# Side-chain swaps in a nanobody against a DUF995 protein

The site on this DUF995 domain-containing protein from Burkholderiales posed a mixed chemical problem. Aromatic side chains lay among glycine-rich turns and charges of both signs, so a binder had to cover nonpolar surface without leaving buried polar groups unpaired.

Target: MKKLIATGLLAGAAFGALAQTAAPAQNFPDGAVAPTAADIRGRLAGKIFTVKLADGGNWRWEYRDDGYFFFNSGGFKDSGKWRTEDGRLCHNGRKVGDSCNSVMEHSNTLHMKRDSGEIVKFEPQ

Starting nanobody (VHH): QVQLVETGGGLVQPGGSLRLSCTASGFDFSYFEMTWYRQAPGKQRELVAVISRNGNRANYTDSVRGRFTISRDNTKNMVYLQMNSLKPEDTAVYYCNVLDFKSWGQGTQVTVSS

Backbone model:
């Protein structure tokens, strides 16, 4: 587990002393469950998703049932192979190489934890 | 195609300061959150700091909060880590990266000893 421990933003009169506060780390929603590798594959294969980031960015992920993915962040594109493990979604991109993230299901939606601790959602298109 | 080059490491006494630099290429730098990680001998690489795309928000691991400052210059495709009040436990190889990317540069060695 990555240990980014965020201190909440303090909205005080002393702006200079607290300028370095950061957003808190997120937890998966209460009641979220770890999906199997097959559950993750069944949810993603053959579909396109939007992921909205806390800083206003957007990711577009396309997952093909032949094992390829396509990624677009608006300023960077990658593609490669994707695979699943119980509770994990992995991508081996041509540009960025292999990477895996923890995922959980909640309310029929796949949630993924970024290395920063931010939780993001795969929203179908 | 993603390339990350870290510089600025060195040997420093406890309580000293260093400023690390990272030059990034192979992607549109301003579209990504950037990070610093470190790896001490015998330990796993750990996230130290993360900075938002436009540089207006940062987050730090507890052991460096208040001592380290991450910053970026989107016109130069550079990320920086200002390290103040250095302690022996800060000794590590420091790496920059795009948040969530697992392609690593060679890093830069920081050694804090008396």
């Amino acid at each position: 587990m990555k240990k980014l421990i965020a201190t909440g933003l303090l909205a005080g009169a002393a702006f200079g002393a607290l300028a370095q506060t950061a957003a808190p780390a997120q937890n998966f929603p209460d009641g979220a469950v770890a999906p199997t590798a097959a559950d993750i594959r069944g949810r993603l294969a053959g579909k396109i998703f939007t992921v909205k980031l806390a800083d206003g960015g957007n990711w577009r992920w396309e997952y093909r049932d032949d094992g390829y993915f396509f990624f677009n962040s608006g300023g960077f594109k990658d593609s490669g192979k994707w695979r699943t493990e119980d509770g994990r979604l992995c991508h081996n991109g041509r540009k960025v190489g292999d990477s895996c993230n923890s995922v959980m299901e909640h309310s029929n939606t796949l949630h993924m934890k970024r290395d920063s601790g931010e939780i993001v959602k795969f929203e179908p298109q | 195609q993603v390339q990350l080059v870290e510089t600025g490491g060195g040997l420093v006494q406890p309580g000293g300061s260093l400023r690390l630099s990272c030059t990034a290429s192979g992607f549109d730098f301003s579209y990504f959150e950037m990070t610093w990680y470190r790896q001490a001998p015998g330990k796993q690489r750990e996230l130290v700091a993360v900075i938002s795309r436009n540089g207006n928000r940062a987050n730090y691991t507890d052991s460096v909060r208040g001592r380290f400052t991450i910053s970026r210059d989107n016109t130069k495709n550079m990320v920086y880590l200002q390290m103040n009040s250095l302690k022996p436990e800060d000794t590590a190889v420091y790496y920059c990266n795009v948040l969530d990317f697992k392609s690593w540069g060679q890093g830069t060695q920081v050694t804090v000893s008396s």

All complexes were modeled, and every binding outcome was a prediction drawn from them, not a measurement. Each mutant was made from and compared with the parent, the best design up to that point. Numbering is sequential along each chain, not by an antibody scheme, and residues belong to the binder unless marked as the target's.

## R57K

R57, in CDR2, only grazed target A23 and A54. With R57K in place, the binder appeared in the model to match the parent, which was retained. The pose shifted, K57 brushed target A22, and N59 stopped packing against that alanine. Exchanging one long cation for another at so light a contact probably mattered little.

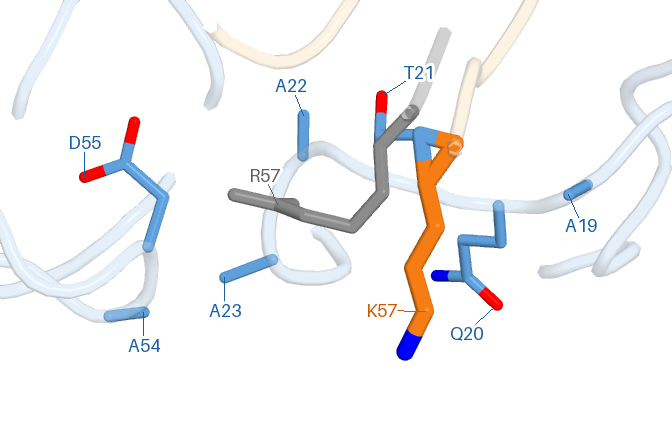
R57K near target A22, A23 and A54, with the old side chain in gray, the new one in orange and target residues in blue. In every panel, a dashed line is a polar contact in that particular model; the text follows the consensus of the predictions, so the two can differ.

## R57Q+L99I

The marginal R57 was swapped together with L99, which lay against target R114, D115 and S116 from CDR3. Predicted binding was greatly diminished, and the pair was dropped. No reliable pose emerged, so the lost charge at 57 could not be separated from the altered branching at 99.

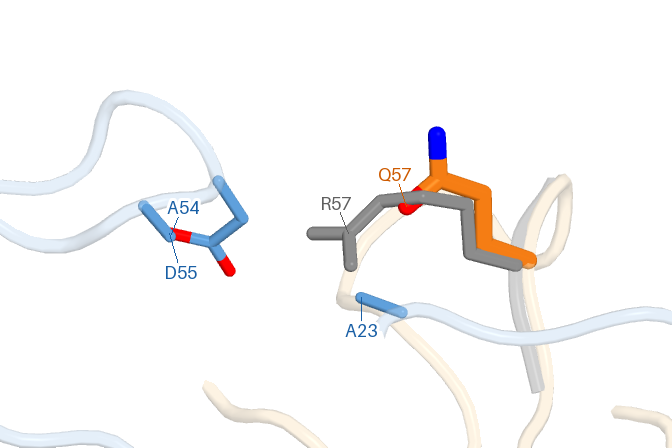
R57Q, overlaid on the parent's pose, near target A23, A54 and D55.

## A58V+N59L

In CDR2, A58 skimmed target Q20, T21 and A22, while N59 packed against target A22. Relative to the parent, A58V+N59L made the predicted interaction stronger, and this mutant became the parent. V58 only brushed target T21, and L59 target A22. Nonpolar side chains may have suited this alanine-rich loop, but the contacts did not explain the gain, and neither swap was tested alone.

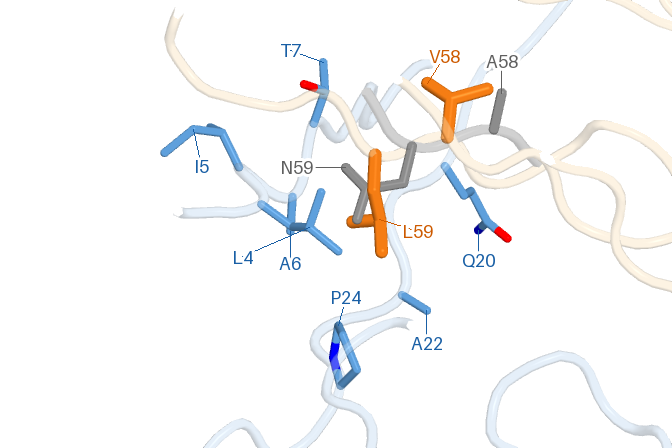
A58V+N59L near target Q20, A22 and P24.

## R57W

In the new parent, R57 hydrogen-bonded to the backbone of target A54. The R57W swap reduced predicted binding and was not kept. W57 rested on target P24 instead, while R53 and N56 gained backbone hydrogen bonds with target D55 and T21, respectively. A rigid indole was perhaps a poor substitute for a flexible cation near the acidic target D55.

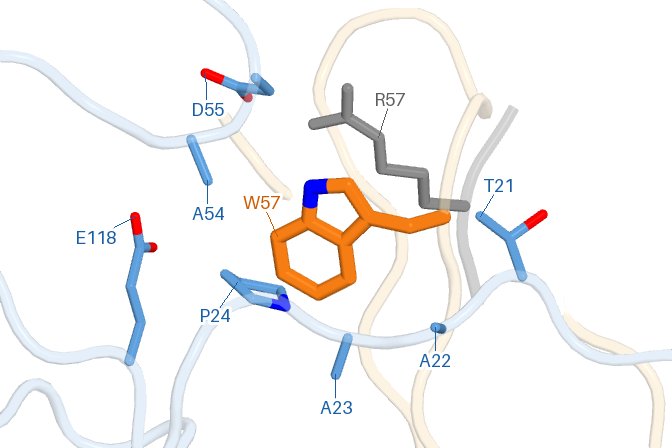
R57W with target P24, A54 and D55.

## G26W

G26, in CDR1, had no lasting contact with the target. The verdict on G26W was improved predicted binding, and the swap was carried forward.

W26 itself only grazed target K95, but the pose moved. Q1 now packed on target G97, V2 formed a backbone hydrogen bond with target K95, and F27 reached target V96. In exchange, D28 left target G75 and F32 left target S73. The benefit probably came from reseating the binder against the target's K95–G97 loop more than from the indole's own contact.

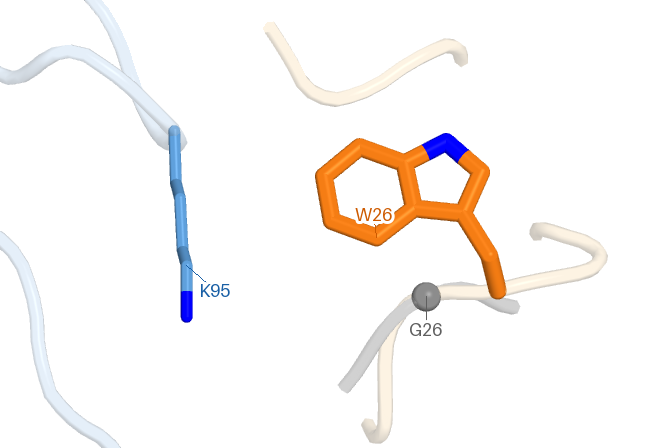
G26W beside target K95.

## D100E+F101W

In CDR3, D100 formed a salt bridge with target R114 and hydrogen bonds to target N101 and the backbone of target D115, whose like charge lay close. F101 packed on target V96 and S99. With D100E+F101W in place, the binder was predicted to underperform the parent badly, and both swaps were discarded. The mutant could not be placed with confidence. Each swap preserved chemical class but added bulk, suggesting limited room at one or both positions.

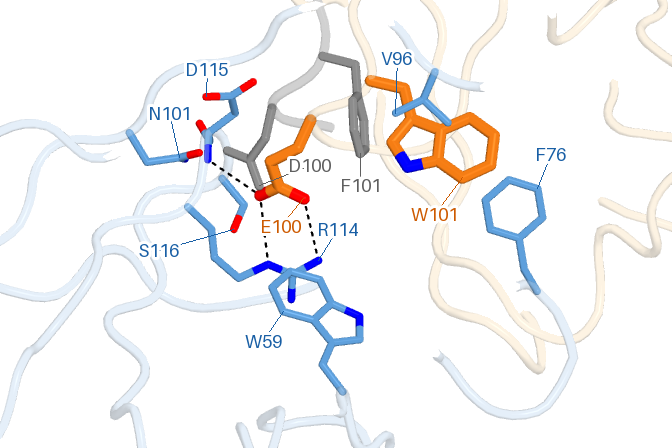
D100E+F101W among target W59, V96, N101, R114 and D115.

## K102P

K102, in CDR3, packed on target D98, shared a backbone hydrogen bond with it and formed a salt bridge with target D115. Predicted binding was greatly enhanced by K102P, which joined the parent.

P102 only skimmed target D98, S99 and D115. Elsewhere, Y31 and V58 gained backbone hydrogen bonds with target S73 and A22, respectively, and E33 packed on target D55. The hydrogen bonds from Y37 to target D115 and from D100 to target N101 disappeared, as did R57's packing on target T21. The neighboring F101 now lay against target W59, W61 and F71 as well as V96. Proline restricts the backbone, and may have held CDR3 in a shape that fitted this aromatic patch, outweighing the lost polar contacts.

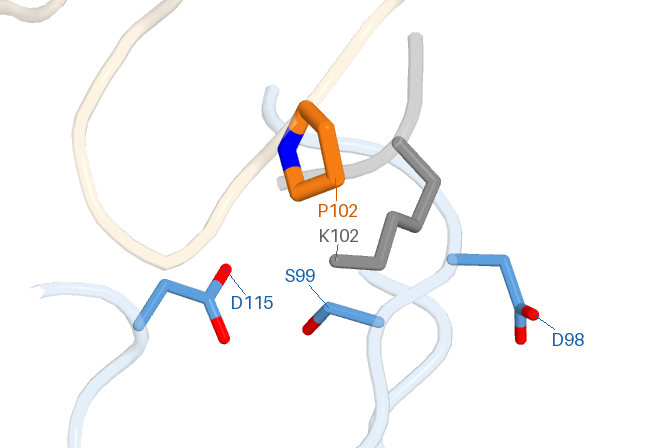
K102P near target D98, S99 and D115.

## V50M

V50, in CDR2, lightly touched target S116. Relative to the parent, V50M made the modeled interaction weaker, and valine stayed. M50 found no steady partner on the target. The loss of so faint a contact did little to explain the result.

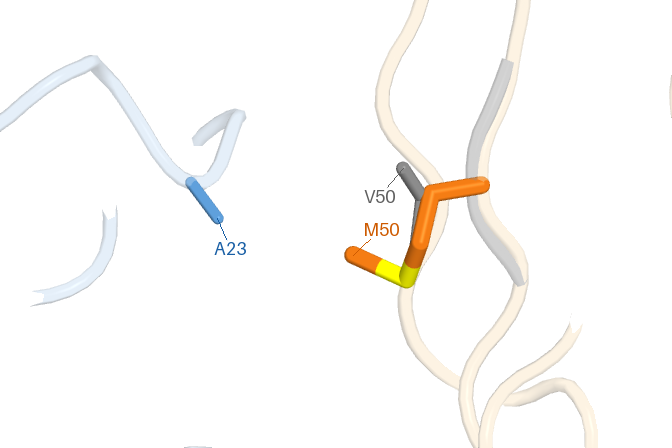
V50M near target A23, with the parent overlaid on the mutant's pose.

## D100S

D100 now packed on target W59 and R114, retaining its salt bridge to that arginine and its hydrogen bond to the backbone of target D115. The D100S swap sharply reduced predicted binding and was rejected. No dependable pose was obtained. Serine would have relieved any repulsion from target D115, so pairing with target R114 was probably the more important effect.

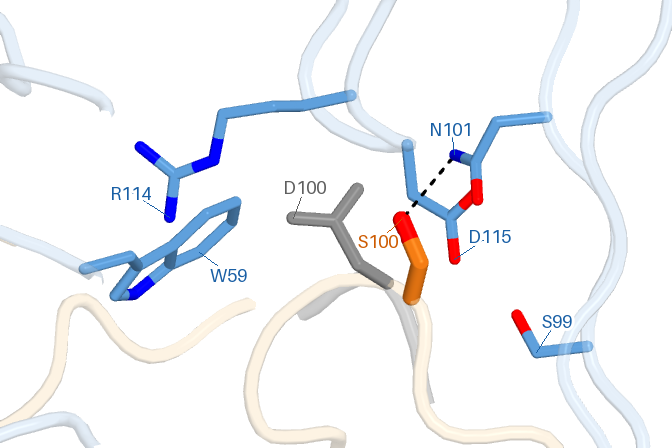
D100S among target W59, R114 and D115.

## Y31H

Y31, in CDR1, covered target G74, G75 and F76, and its backbone hydrogen-bonded to target S73. The verdict on Y31H was much poorer predicted binding, so tyrosine remained. H31 kept the backbone bond and the contact with target F76, and added hydrogen bonds to the backbone of target S73 and G74. However, it no longer packed on the glycines, and N56 lost its backbone bond with target Q20. Glycines leave the main chain exposed, and a broad ring lying over it seemed more valuable than extra hydrogen bonds.

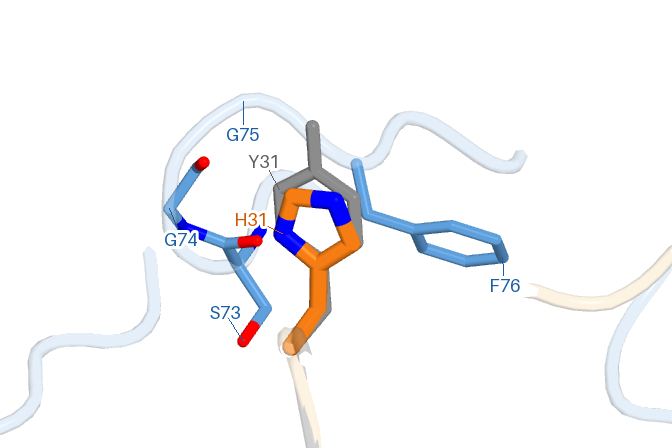
Y31H at target S73, G74, G75 and F76, with the parent overlaid on the mutant's pose.

## R57S+F101A

R57 brushed target Q20, A54 and D55, whereas F101 nestled against target W59, W61, F71 and V96. With R57S+F101A in place, the binder appeared in the model to fall far short of the parent, which stood. The pose was uncertain. Removing the phenyl ring from its nonpolar surroundings was the likelier cause, although R57S may have contributed.

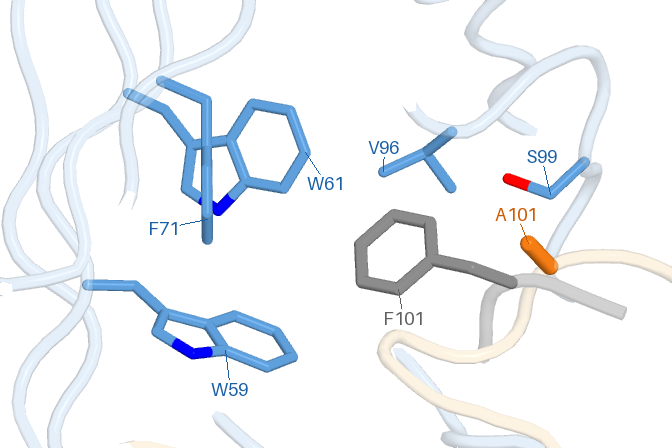
F101A among target W59, W61, F71 and V96.

## E33K+L59M

E33, in CDR1, formed a salt bridge with target R114 while lying against target D55 and near target E118, both acidic. L59 packed on target A22. Predicted binding was severely diminished by E33K+L59M, and neither swap was kept. No trustworthy pose resulted. Lysine might have complemented the acids but would have faced target R114, a plausible penalty that could not be separated from the effect of L59M.

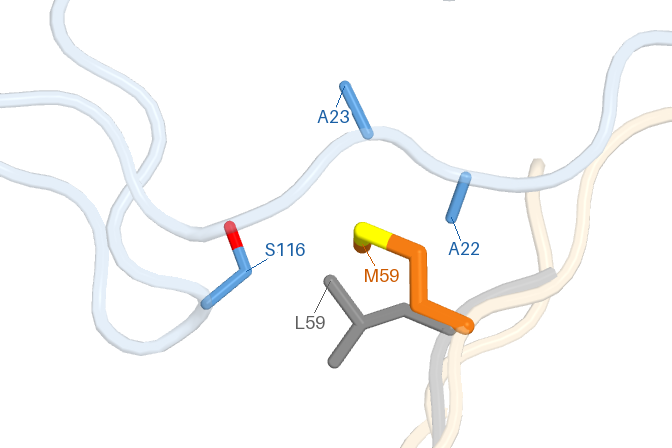
L59M, overlaid on the parent's pose, near target A22, A23 and S116.

## F27Y

F27, in CDR1, packed on target F76 and V96. Relative to the parent, F27Y made the computed interaction weaker and was set aside. Y27 held target F76 but not V96. Also lost were Q1's packing on target G97, N56's backbone bond with target Q20 and D100's packing on target W59. The added hydroxyl probably fitted poorly between nonpolar partners and displaced the ring.

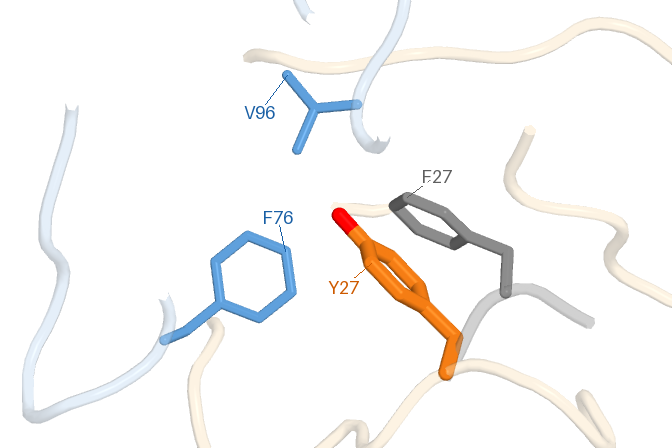
F27Y beside target F76 and V96.

## F101L

This swap concerned only F101, the ring against target W59, W61, F71 and V96. It greatly reduced predicted binding, and phenylalanine was retained. L101 reached only target V96, and Q1, V2 and W26 lost their hold on the target's K95–G97 loop. New packing of V50 on target S116 and R57 on target A54 did not compensate. Hydrophobicity alone was apparently insufficient. Together with the earlier mutants containing alanine or tryptophan here, this suggested a need for phenylalanine's size and flat shape.

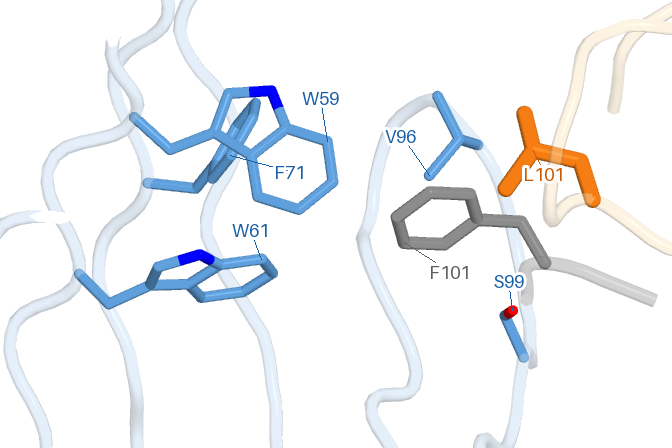
F101L among target W59, W61, F71 and V96.

## L99I

L99, still against target R114, D115 and S116, was now swapped alone. The verdict on L99I was much poorer predicted binding, and leucine stayed. I99 kept target D115 and S116 but lost R114, and E33 stopped packing on target D55, although D100 gained a backbone hydrogen bond to target D115. Moving the branch closer to the main chain probably spoiled the fit against the arginine. The same defect may have affected R57Q+L99I, though that mutant had a different parent.

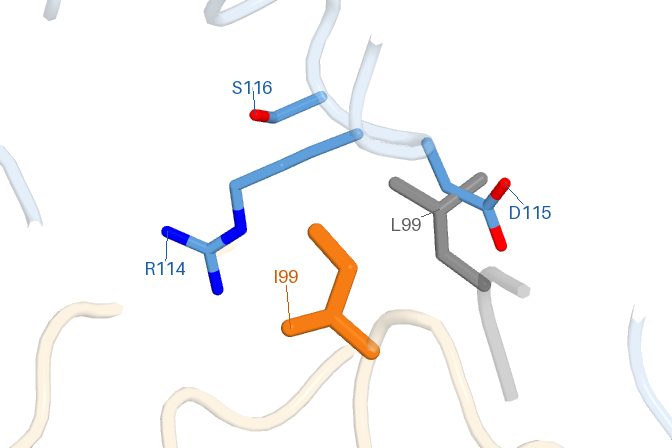
L99I against target R114, D115 and S116.

## F32M

F32, in CDR1, packed on target F71 and F76. With F32M in place, the binder was predicted to underperform the parent by a wide margin, and the swap was dropped. M32 touched the same rings, but Q1, F27 and E33 lost their packing on target G97, V96 and D55, respectively. V2 gained packing on target K95, and R57 on target A54. A rigid ring may have braced CDR1 in a way that flexible methionine could not.

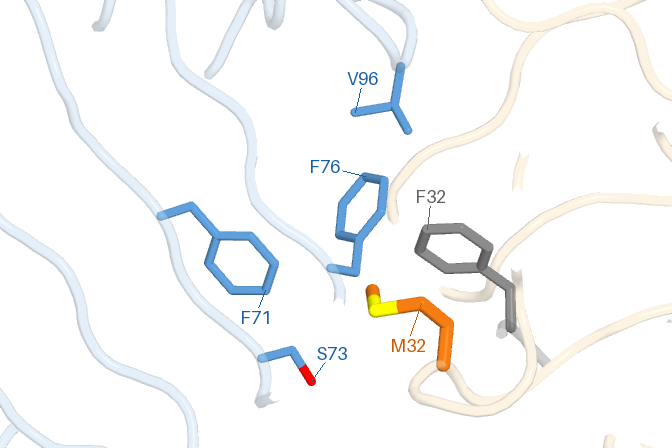
F32M near target F71, F76 and V96.

## R53H+D100V

R53, in CDR2, held target D55 through a salt bridge and a backbone hydrogen bond, while D100 paired with target R114. Modeled binding was greatly diminished by R53H+D100V, leaving the parent unchanged. The complex had no well-defined pose. Valine is uncharged and histidine mostly neutral, so both swaps probably removed ion pairs, but their shares of the loss were unknown.

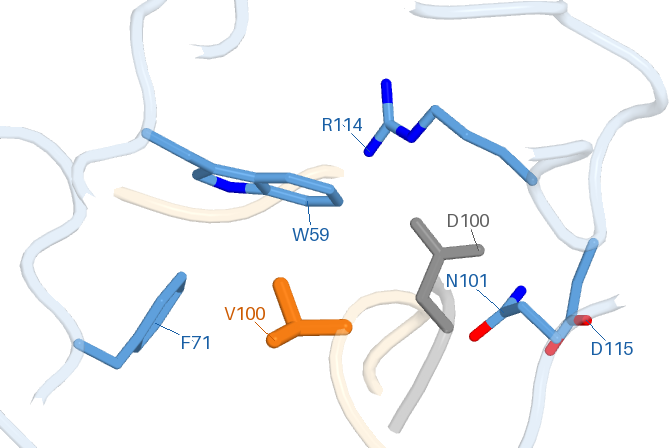
D100V, overlaid on the parent's pose, near target W59, R114 and D115.

## Y31S

Y31 lay over target G74, G75 and F76, with a backbone bond to target S73. Relative to the parent, Y31S made the predicted interaction far weaker and was not adopted. S31 merely grazed target S73 and G75. D28 gained packing on target G75 and R53 a hydrogen bond to the backbone of target D55, but Q1, W26 and F27 stopped packing on the target's K95–G97 loop. As with histidine, a smaller polar side chain seemed unable to cover the glycine turn.

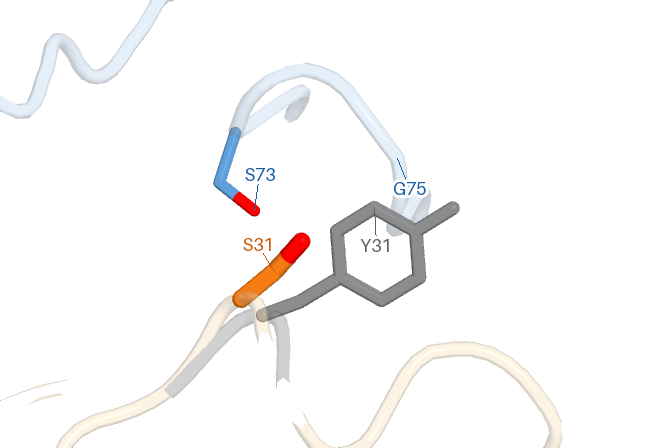
Y31S near target S73 and G75, with the parent overlaid on the mutant's pose.

## R53K

R53, the partner of target D55, was swapped with its charge preserved. R53K reduced predicted binding, and arginine was kept. K53 maintained the salt bridge but not the backbone hydrogen bond, and L99 lost its packing on target R114. Charge was apparently only part of the requirement, with arginine's reach and planar head perhaps setting the local geometry.

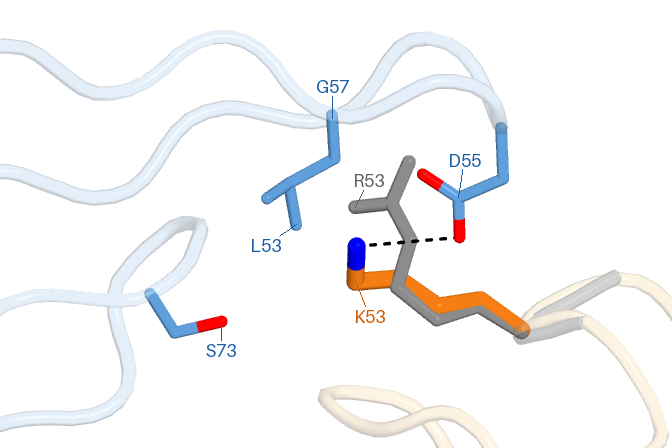
R53K near target D55, G57 and S73, with the parent overlaid on the mutant's pose.

## The final design and the target's preferences

The best design was G26W+A58V+N59L+K102P. It was predicted to bind far better than the starting nanobody, and its interface was modeled with confidence.

Final sequence: QVQLVETGGGLVQPGGSLRLSCTASWFDFSYFEMTWYRQAPGKQRELVAVISRNGNRVLYTDSVRGRFTISRDNTKNMVYLQMNSLKPEDTAVYYCNVLDFPSWGQGTQVTVSS

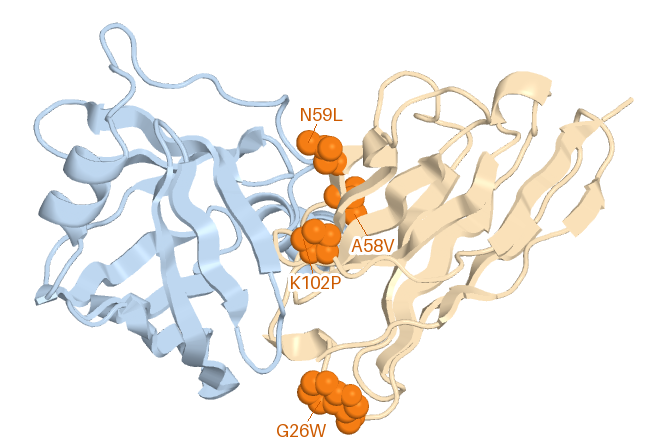
The final complex, with the target in pale blue, the binder in pale orange and side chains that differ from the start as orange spheres.

The predictions favored an aromatic core of F101 against target W59, W61, F71 and V96, F32 against target F71 and F76, F27 against target F76 and V96, and Y31 over the target's glycine turn. Beside it, they favored aspartate at 100 and leucine at 99 against target R114, and arginine at 53 against target D55. E33 also paired with target R114, but was never tested alone.

At the edges, the models favored proline at 102 and tryptophan at 26, probably through their effects on loop shape and pose, along with the combination of V58 and L59 near target A22. Position 57 tolerated lysine in the starting design.

The predictions argued against shrinking the core rings, adding a hydroxyl at 27, removing the charge at 100, and introducing larger side chains such as methionine at 50 or tryptophan at 57. Even the conservative swaps L99I, F101L and R53K lowered predicted binding, suggesting that this site selected for exact shape as well as chemical class.